The target is CheD, a probable chemoreceptor glutamine deamidase; the sequence below may be only one domain of it. Enzymes of this family modify chemotaxis receptors by converting certain glutamine side chains to glutamate. The binder is an antibody Fv, with a heavy-chain variable domain (HC) and a light-chain variable domain (LC). Every structure and ranking on this page is a model's prediction, and none has been tested at the bench.

Target sequence: MTADTLALAPIQGFEHINRYWDRQRGIQAAKLLPGDYYVTDRAELITTVLGSCVAACVYCPGTGAGGMNHFMLPHTDHARFVSPEERCLSRASRYGNFAMEFLINGVLRYGGCRRDLQVKLFGGASVVANLGGVGVSNVEFVLAYVEREGMALVSYDLGGVFPRKIVFDPRTGSVKLKNLEQLTNDTIVRRESSYQQIVNGMAPEGSVELFTG

Starting design, HC then LC: VH: EVQLQESGPSLVKPSQTLSLTCSVTGDSSSSNPWSWIRKFPGNKLEYMGYIFSSGKAYYHPSLKSRISITRDTSKNQYYLQLNSVTTEDTATYYCASFLLDVWGAGTTVTVSS VL: DIVLTQSPATLSVTPGDSVSLSCRASQSVSKFLHWYQQKSHESPRLLIKYATTLESGIPSRFSGSGSGTDFTLSINSVETEDFGMYFCQQSRKKPRTFGGGTKLEIK

In silico complex, binder last:
């Protein structure tokens, strides 16, 4: 439900994103689920809850535009590529690159250039119900991506054992973060497991539906 | 709110192994990876390497034959070993965040007979 | 390894002077050049990241400029608390390297 009195119209390509009125902050917000991204230059916030998934927040100070994604890597079929310098085209690397490229290109459609972008990274927790190293792989990917692509990593909050709620203001680049120490991992794990099965079951070329905006 | 504290011996004899611990407290569980840096007498700084929480580490090439960086995630501790030390390894050793925006207090290690 | 050459090695000034510290890289580091301050008996403190971005909590009298191989840290109207060592550091290529430092001291 779009429950605001001065609701901004849905942005073309992002009609499926759940938008709501944040009464505490007096502003519209877009909520991202796993696999979503959203880009805007308008007076609205972007929020998400992260378990083992990662989010990149990308901000362009010159245009006041920014965006956020929410993703995890699909399962890789071997661990031979353990270093950013040894990167090779794996299914996981292609999917992760697309998640980042759609976000970055979305922000740049508002103007500016790649070298002006500021990046903040979040997520990648090792939640109890999912004892594997999924969060660790997501963290290593996203740090390696930013380093390889020559992007300015301004701050990060990665790893750990607690889910995170983050609220991003794309006009300023500001991110507020809360660890969710008392929430059960069950709901977050179920969402991420459903997303993981979708991502693991698709070809790298078939991930377009997750990034069309 | 992240706090880093180095600990270990202040004196090590030549040819022995230097072992240091970095203890990470505060909101530290969210930061990854962690770095080791040393500062020699004369104010020369050397970035020694870093480690992801997965255990994957990267080392300065000149140290690769002698250095090991490991961790214990249950204790939120990160360890530096430097084998076969000489007096030229005398330095103040720091642990720091990956972006080098948070540093420990440092620990001075003298390598002397 | 990318060598960072800082000049001058020592800079003697009186409080209120404005100064510039130089860092030159042996090859391009784009904007991946950072500036640190270290006072006696303290750990290094990040001042400027990515050549020009002031770290939160750092006074606005500090500023950075440059890209590629030539970088400058400027301090507008030096205060007594600013005396100490200043280092540049590059993060473009592994291994990350530091400059040799500039000592800012009272004249």
């Amino acid at each position: 439900m779009t429950a605001d009195t001065l609701a901004l119209a849905p942005i073309q390509g992002f009609e499926h994103i759940n938008r709501y009125w944040d009464r505490q902050r007096g502003i519209q917000a877009a909520k991202l689920l796993p696999g979503d991204y959203y880009v805007t230059d308008r007076a609205e916030l972007i929020t998400t809850v992260l378990g083992s998934c990662v989010a990149a927040c990308v901000y362009c100070p010159g245009t006041g535009a920014g965006g956020m994604n929410h993703f995890m890597l699909p399962h890789t079929d071997h661990a031979r590529f353990v270093s950013p310098e040894e990167r090779c085209l794996s299914r996981a690397s292609r999917y992760g690159n697309f998640a980042m490229e759609f976000l970055i290109n979305g922000v740049l459609r508002y103007g500016g250039c790649r070298r002006d972008l500021q990046v903040k990274l979040f997520g990648g927790a090792s939640v109890v119900a999912n004892l594997g190293g999924v969060g660790v792989s997501n963290v290593e990917f996203v740090l390696a991506y930013v380093e390889r692509e020559g992007m300015a990593l301004v701050s990060y909050d990665l790893g750990g054992v607690f889910p995170r709620k983050i609220v991003f203001d794309p006009r300023t680049g500001s991110v507020k973060l809360k660890n969710l120490e008392q929430l059960t991992n069950d709901t977050i794990v179920r969402r991420e497991s459903s997303y993981q099965q979708i991502v693991n079951g698709m070809a790298p070329e078939g991930s377009v539906e997750l990034f069309t905006g | 709110e992240v706090q880093l504290q180095e600990s270990g011996p202040s004196l090590v004899k030549p040819s022995q192994t230097l072992s240091l611990t970095c203890s990470v407290t505060g909101d530290s569980s969210s930061s990854n990876p962690w770095s080791w840096i040393r500062k020699f007498p004369g104010n020369k700084l050397e970035y020694m390497g870093y480690i992801f929480s997965s255990g994957k580490a990267y080392y300065h090439p000149s140290l690769k034959s002698r250095i090991s960086i490991t961790r214990d995630t249950s204790k939120n501790q990160y360890y530096l070993q430097l084998n076969s030390v000489t007096t030229e390894d005398t330095a103040t050793y720091y642990c720091a965040s990956f972006l080098l925006d948070v540093w420990g207090a440092g620990t001075t290690v003298t390598v002397s007979s | 390894d990318i060598v960072l050459t800082q000049s001058p090695a020592t800079l003697s000034v009186t409080p209120g002077d404005s100064v510039s510290l130089s860092c030159r890289a042996s090859q391009s580091v784009s904007k991946f050049l950072h500036w640190y301050q270290q006072k006696s008996h303290e750990s290094p403190r990040l001042l400027i990241k990515y050549a020009t971005t002031l770290e939160s909590g750092i006074p606005s009298r500090f500023s950075g400029s440059g890209s590629g191989t030539d970088f400058t840290l400027s301090i507008n109207s030096v205060e007594t608390e600013d005396f100490g060592m200043y280092f540049c550091q590059q993060s473009r290529k592994k291994p990350r390297t530091f400059g040799g430092g500039t000592k800012l001291e009272i004249k």

Numbering runs sequentially along each chain as shown, so it does not follow an antibody numbering scheme.

The site on the target combines a helix with nearby loops and strands. The helix presents greasy residues (V136, V139, L143, A144) alongside two acids, E140 and E147. Next to it, the loop from G150 to V154 offers small and greasy side chains as well as exposed backbone. It leads into a strand with S155, Y156 and L158, followed by the glycines G159 and G160. R115 and S126 lie at the edges. A binder here therefore meets greasy surface, negative charge and open backbone close together.

Each mutant below carries one substitution and is compared with the working design, meaning the best design up to that point.

## HC S31→G

This substitution in CDR-H1 replaces a small polar residue with one that has no side chain. The mutant ranks much higher than the starting design and becomes the working design. Before the change, S31 makes only light contact with the target's L158. Afterwards, the backbone of G31 hydrogen-bonds to the target's Y156. Its neighbors join in: the backbone of HC S29 pairs with the backbone of L158, and the backbone of HC S30 also bonds to Y156. One new contact looks unfavorable, as HC D27 comes near the target's D157, which is also negative. A likely reason for the gain is that losing the side chain lets this loop sit closer to the target.

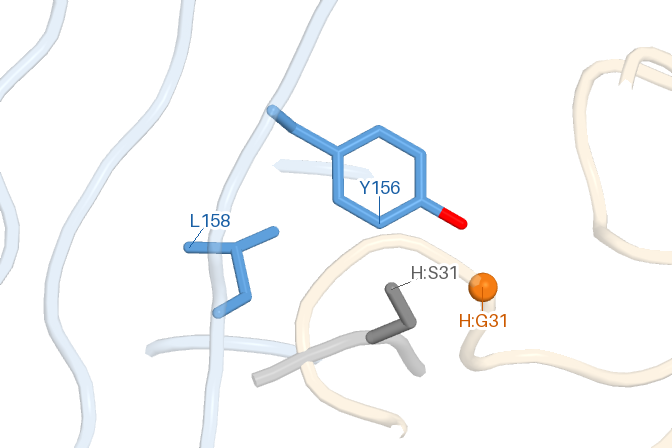
HC S31→G beside the target's Y156 and L158, with the old side chain in gray, the new residue in orange and the target's residues in blue. In every panel, a dashed line is a polar contact in that particular model; the description keeps to bonds found in a majority of the models.

## HC L99→N

Here a greasy leucine in CDR-H3 becomes a polar asparagine. The mutant ranks much lower, and the working design stays as it is. L99 lies against the target's L153 and Y156. N99 keeps the contact with Y156 but swaps the one with L153 for a side-chain hydrogen bond to that residue's backbone. Further away, the CDR-H1 hydrogen bonds from S29 and S30 disappear, as does the close approach of D27 to D157. Since position 99 itself stays engaged, the drop may owe more to the lost CDR-H1 bonds than to the asparagine.

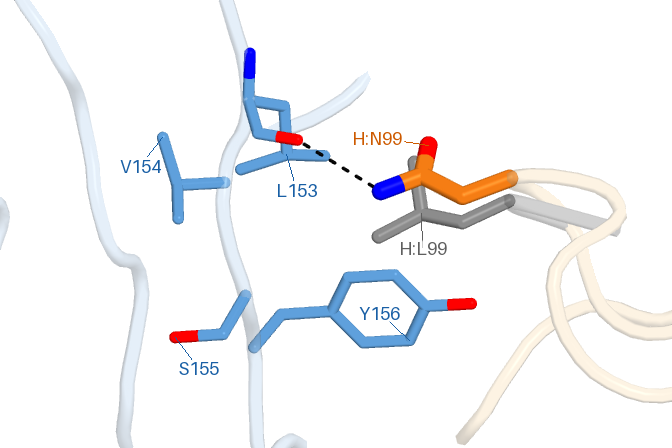
HC L99→N near the target's L153, V154, S155 and Y156.

## LC K94→M

This substitution in CDR-L3 trades a positively charged side chain for an uncharged, greasy one of similar length. It is predicted to diminish binding by a wide margin, so the working design is unchanged. K94 lies along the target's E147 and forms a salt bridge with it. For the mutant, the model settles on no reliable placement, so there are no new contacts to read. The loss of a positive charge opposite E147 is a plausible cause, because methionine cannot form that salt bridge.

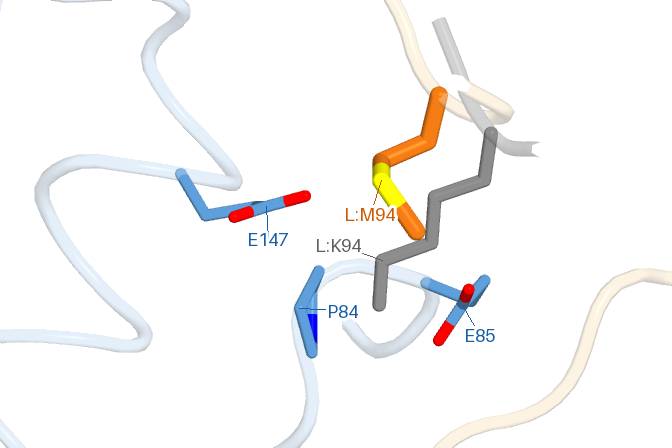
LC K94→M near the target's P84, E85 and E147.

## HC Y50→R

In CDR-H2, an aromatic tyrosine gives way to a long, positively charged arginine. The substitution is predicted to boost binding clearly, and the mutant becomes the working design. Y50 hydrogen-bonds to the target's E147, whereas R50 forms a salt bridge with the same residue. CDR-H1 also shifts its contacts. S30 now bonds to the backbone of the target's G160 through both its own backbone and its side chain, and the side chain of N32 bonds to the backbone of L158. In exchange, the earlier S29 and S30 bonds to L158 and Y156 are lost, and D27 no longer sits near D157. Pairing opposite charges at E147 probably contributes to the gain, though the rearranged loop may matter too.

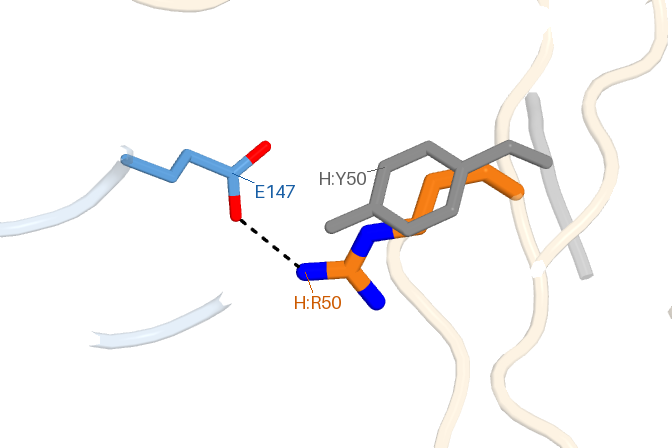
HC Y50→R facing the target's E147.

## LC R92→Q

This CDR-L3 substitution removes a positive charge and leaves a shorter, neutral, polar side chain. The mutant ranks much lower, and the working design stays. The old contact gives no hint of why: R92 sits near the target's R115, and two positive charges should repel each other, so neutralizing one might be expected to help. The model finds no dependable placement for the mutant, and the contacts leave the drop unexplained.

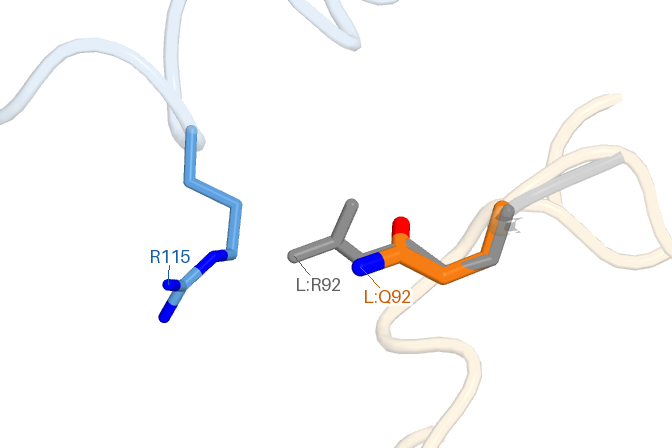
LC R92→Q near the target's R115, with the mutant laid onto the earlier design's pose.

## LC K94→M, with HC R50 in place

The same lysine-to-methionine substitution returns, now in a design that has a second positive residue, HC R50, at the target's E147. Once more the mutant ranks much lower, and the working design is kept. K94 again starts out lying against E147 and salt-bridged to it, and again the mutant has no placement that can be trusted. It seems that R50 does not make up for the charge lost at LC 94.

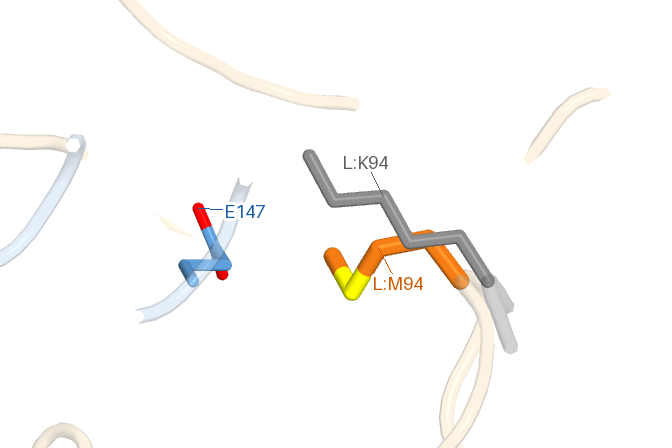
LC K94→M near the target's E147, with the mutant laid onto the earlier design's pose.

## HC S30→Y

Back in CDR-H1, a small serine is replaced by a large aromatic tyrosine. This mutant ranks clearly higher and becomes the working design. S30 holds the target's G160 with two hydrogen bonds, one from its backbone and one from its side chain. Y30 keeps the backbone pairing but gives up the side-chain bond, and its ring spreads over the target's S126, V136 and G160. The larger contact surface likely outweighs the lost hydrogen bond.

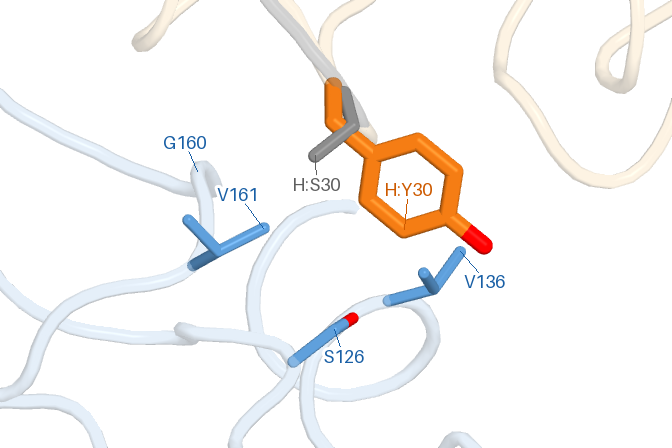
HC S30→Y among the target's S126, V136, G160 and V161.

## LC R92→Q, with HC Y30 in place

Arginine-to-glutamine at LC 92 comes up again, this time alongside HC Y30. The mutant falls far below the working design, which does not change. In this background R92 has no steady contact with the target at all, not even the earlier approach to R115. As before, the mutant lacks a reliable placement. Nothing in the contacts accounts for so large a loss.

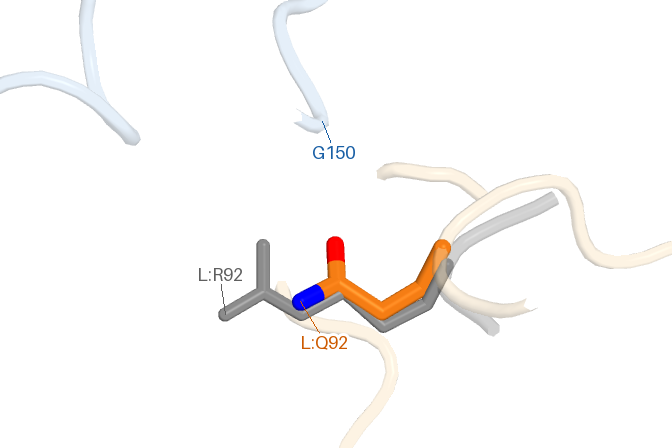
LC R92→Q near the target's G150, with the mutant laid onto the earlier design's pose.

## HC F52→L

In CDR-H2, an aromatic phenylalanine becomes a smaller leucine that is still greasy. The substitution is predicted to diminish binding strongly, and the working design stays. F52 covers the target's E140, L143 and A144 along the helix, while L52 reaches only E140. LC K94 also loses its close contact along E147. Some new hydrogen bonds form, from HC S28 to the target's D157 and R164 and from the backbone of HC S54 to E140, but they do not rescue the ranking. The smaller side chain probably leaves too much of the greasy helix surface uncovered.

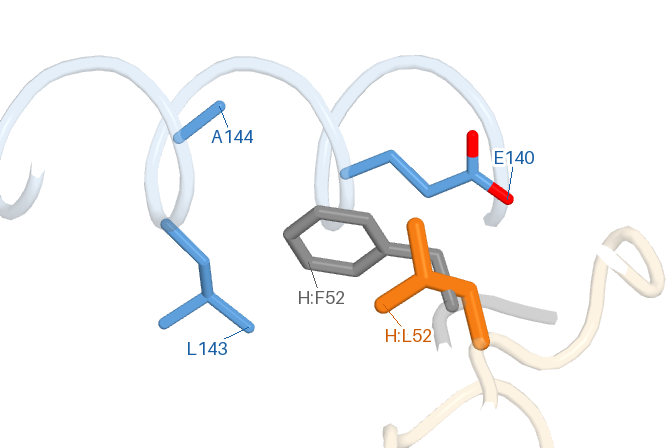
HC F52→L against the target's E140, L143 and A144.

## HC L99→N, with HC R50 and Y30 in place

Asparagine is placed at HC 99 a second time, now with both R50 and Y30 present. The mutant ranks about level with the working design, which is retained. L99 touches the target's L153 and Y156. N99 touches both as well, and its side chain adds a hydrogen bond to the backbone of L153. That bond may offset the greasy character given up with leucine.

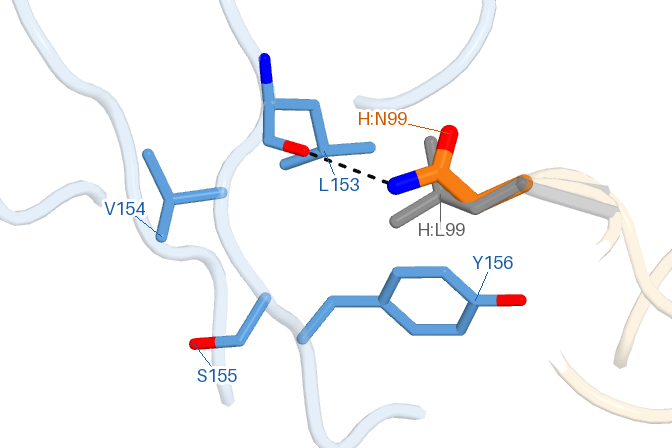
HC L99→N near the target's L153, V154, S155 and Y156.

## LC Y50→K

This CDR-L2 substitution exchanges an aromatic side chain for a flexible, positively charged one. The mutant ranks much lower, leaving the working design as it was. Y50 rests against the target's A152 and L153 and also hydrogen-bonds to the backbone of L153. No trustworthy placement emerges for K50. A charged chain without a ring is probably a poor substitute on this small, greasy patch.

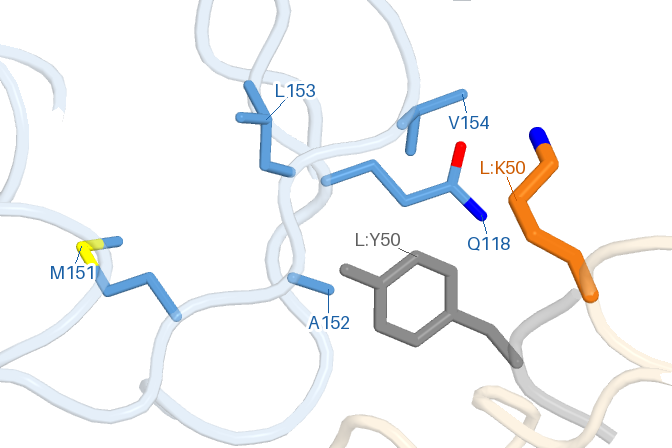
LC Y50→K near the target's Q118, M151, A152, L153 and V154.

## HC Y30→F

The tyrosine now at HC 30 loses its hydroxyl group and keeps its ring. The outcome is a near tie, and the working design is not replaced. Y30 lies over the target's S126, V136 and G160, and its backbone pairs with that of G160. F30 keeps the backbone pairing and the contacts with S126 and V136, losing only its side-chain contact with G160. The ring therefore appears to matter more here than the hydroxyl.

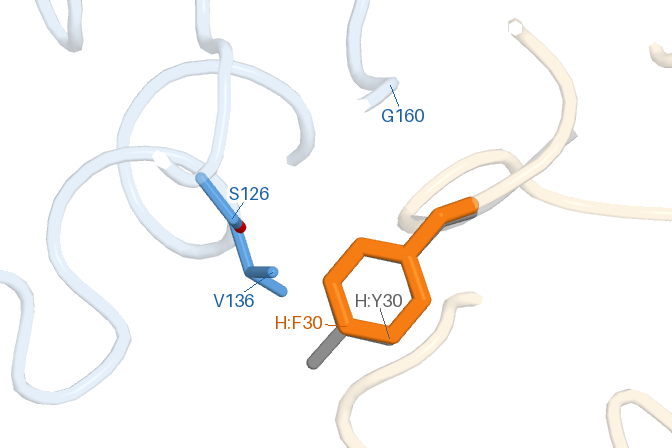
HC Y30→F beside the target's S126, V136 and G160.

## HC F98→Y

In CDR-H3, a phenylalanine gains a hydroxyl and becomes tyrosine. The mutant ranks lower, and the working design holds. F98 sits among the target's L143, E147, L153 and Y156. Y98 still touches L143, L153 and Y156, but meets E147 through a hydrogen bond instead of close side-chain packing. Adding a polar group in mostly greasy surroundings may cost more than the new bond returns.

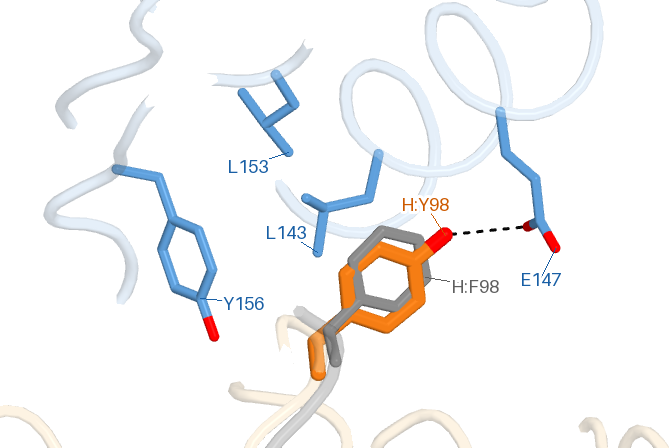
HC F98→Y among the target's L143, E147, L153 and Y156.

## HC S54→G

This CDR-H2 substitution removes a short polar side chain. It is predicted to diminish binding, and the working design remains. S54 hydrogen-bonds to the target's E140. G54 has no side chain to make that bond and is left with only faint contact with V136 and E140. The missing hydrogen bond is the likeliest reason for the drop.

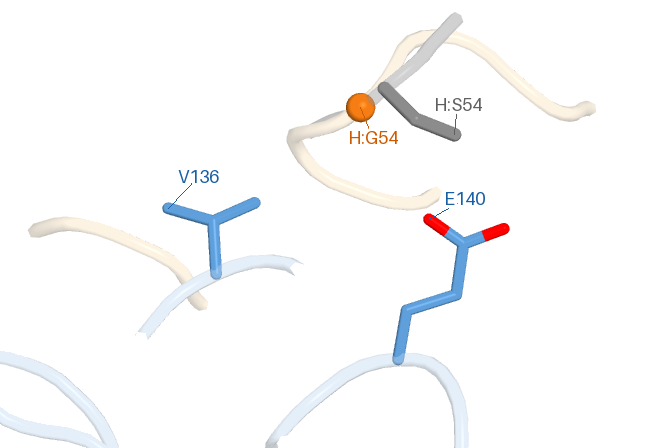
HC S54→G near the target's V136 and E140.

## The final design

The best design overall is the starting Fv with three HC substitutions: S30→Y, S31→G and Y50→R. It ranks far above the start, and the model is confident in its interface.

Final design, HC then LC: VH: EVQLQESGPSLVKPSQTLSLTCSVTGDSSYGNPWSWIRKFPGNKLEYMGRIFSSGKAYYHPSLKSRISITRDTSKNQYYLQLNSVTTEDTATYYCASFLLDVWGAGTTVTVSS VL: DIVLTQSPATLSVTPGDSVSLSCRASQSVSKFLHWYQQKSHESPRLLIKYATTLESGIPSRFSGSGSGTDFTLSINSVETEDFGMYFCQQSRKKPRTFGGGTKLEIK

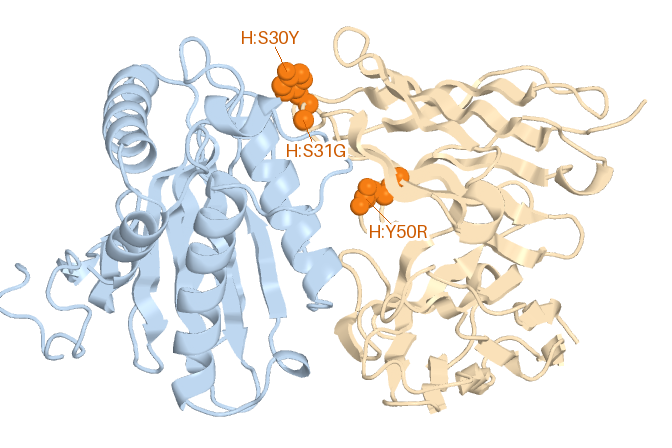
The whole final complex, with the target in pale blue, the binder in pale orange and the side chains that differ from the start as orange spheres.

## What this target wants from a binder

The predictions favor positive charge at the target's E147. Arginine at HC 50 ranks above tyrosine, and lysine at LC 94 ranks far above methionine in both backgrounds tried. The helix around L143 favors a full aromatic side chain: phenylalanine at HC 52 beats leucine, and phenylalanine at HC 98 beats tyrosine, so both shrinking and added polarity are best avoided there. At HC 54, a serine that can hydrogen-bond to E140 is preferred to glycine.

In CDR-H1, a large aromatic residue suits HC 30, with tyrosine and phenylalanine nearly equal, and glycine suits HC 31. On the light chain, tyrosine at LC 50 is strongly favored over lysine beside A152 and L153. LC F32 and K49 also touch the loop from G150 to V154, but no substitution tests them.

Two positions call for caution. HC 99 accepts either leucine or asparagine in the later background, yet asparagine ranks much lower in the earlier one, so its effect depends on the rest of the design. LC R92 is best left alone: glutamine ranks far lower both times, for reasons the contacts do not show. Most positions have seen only one alternative, so these preferences apply to the residues compared and do not rule out others.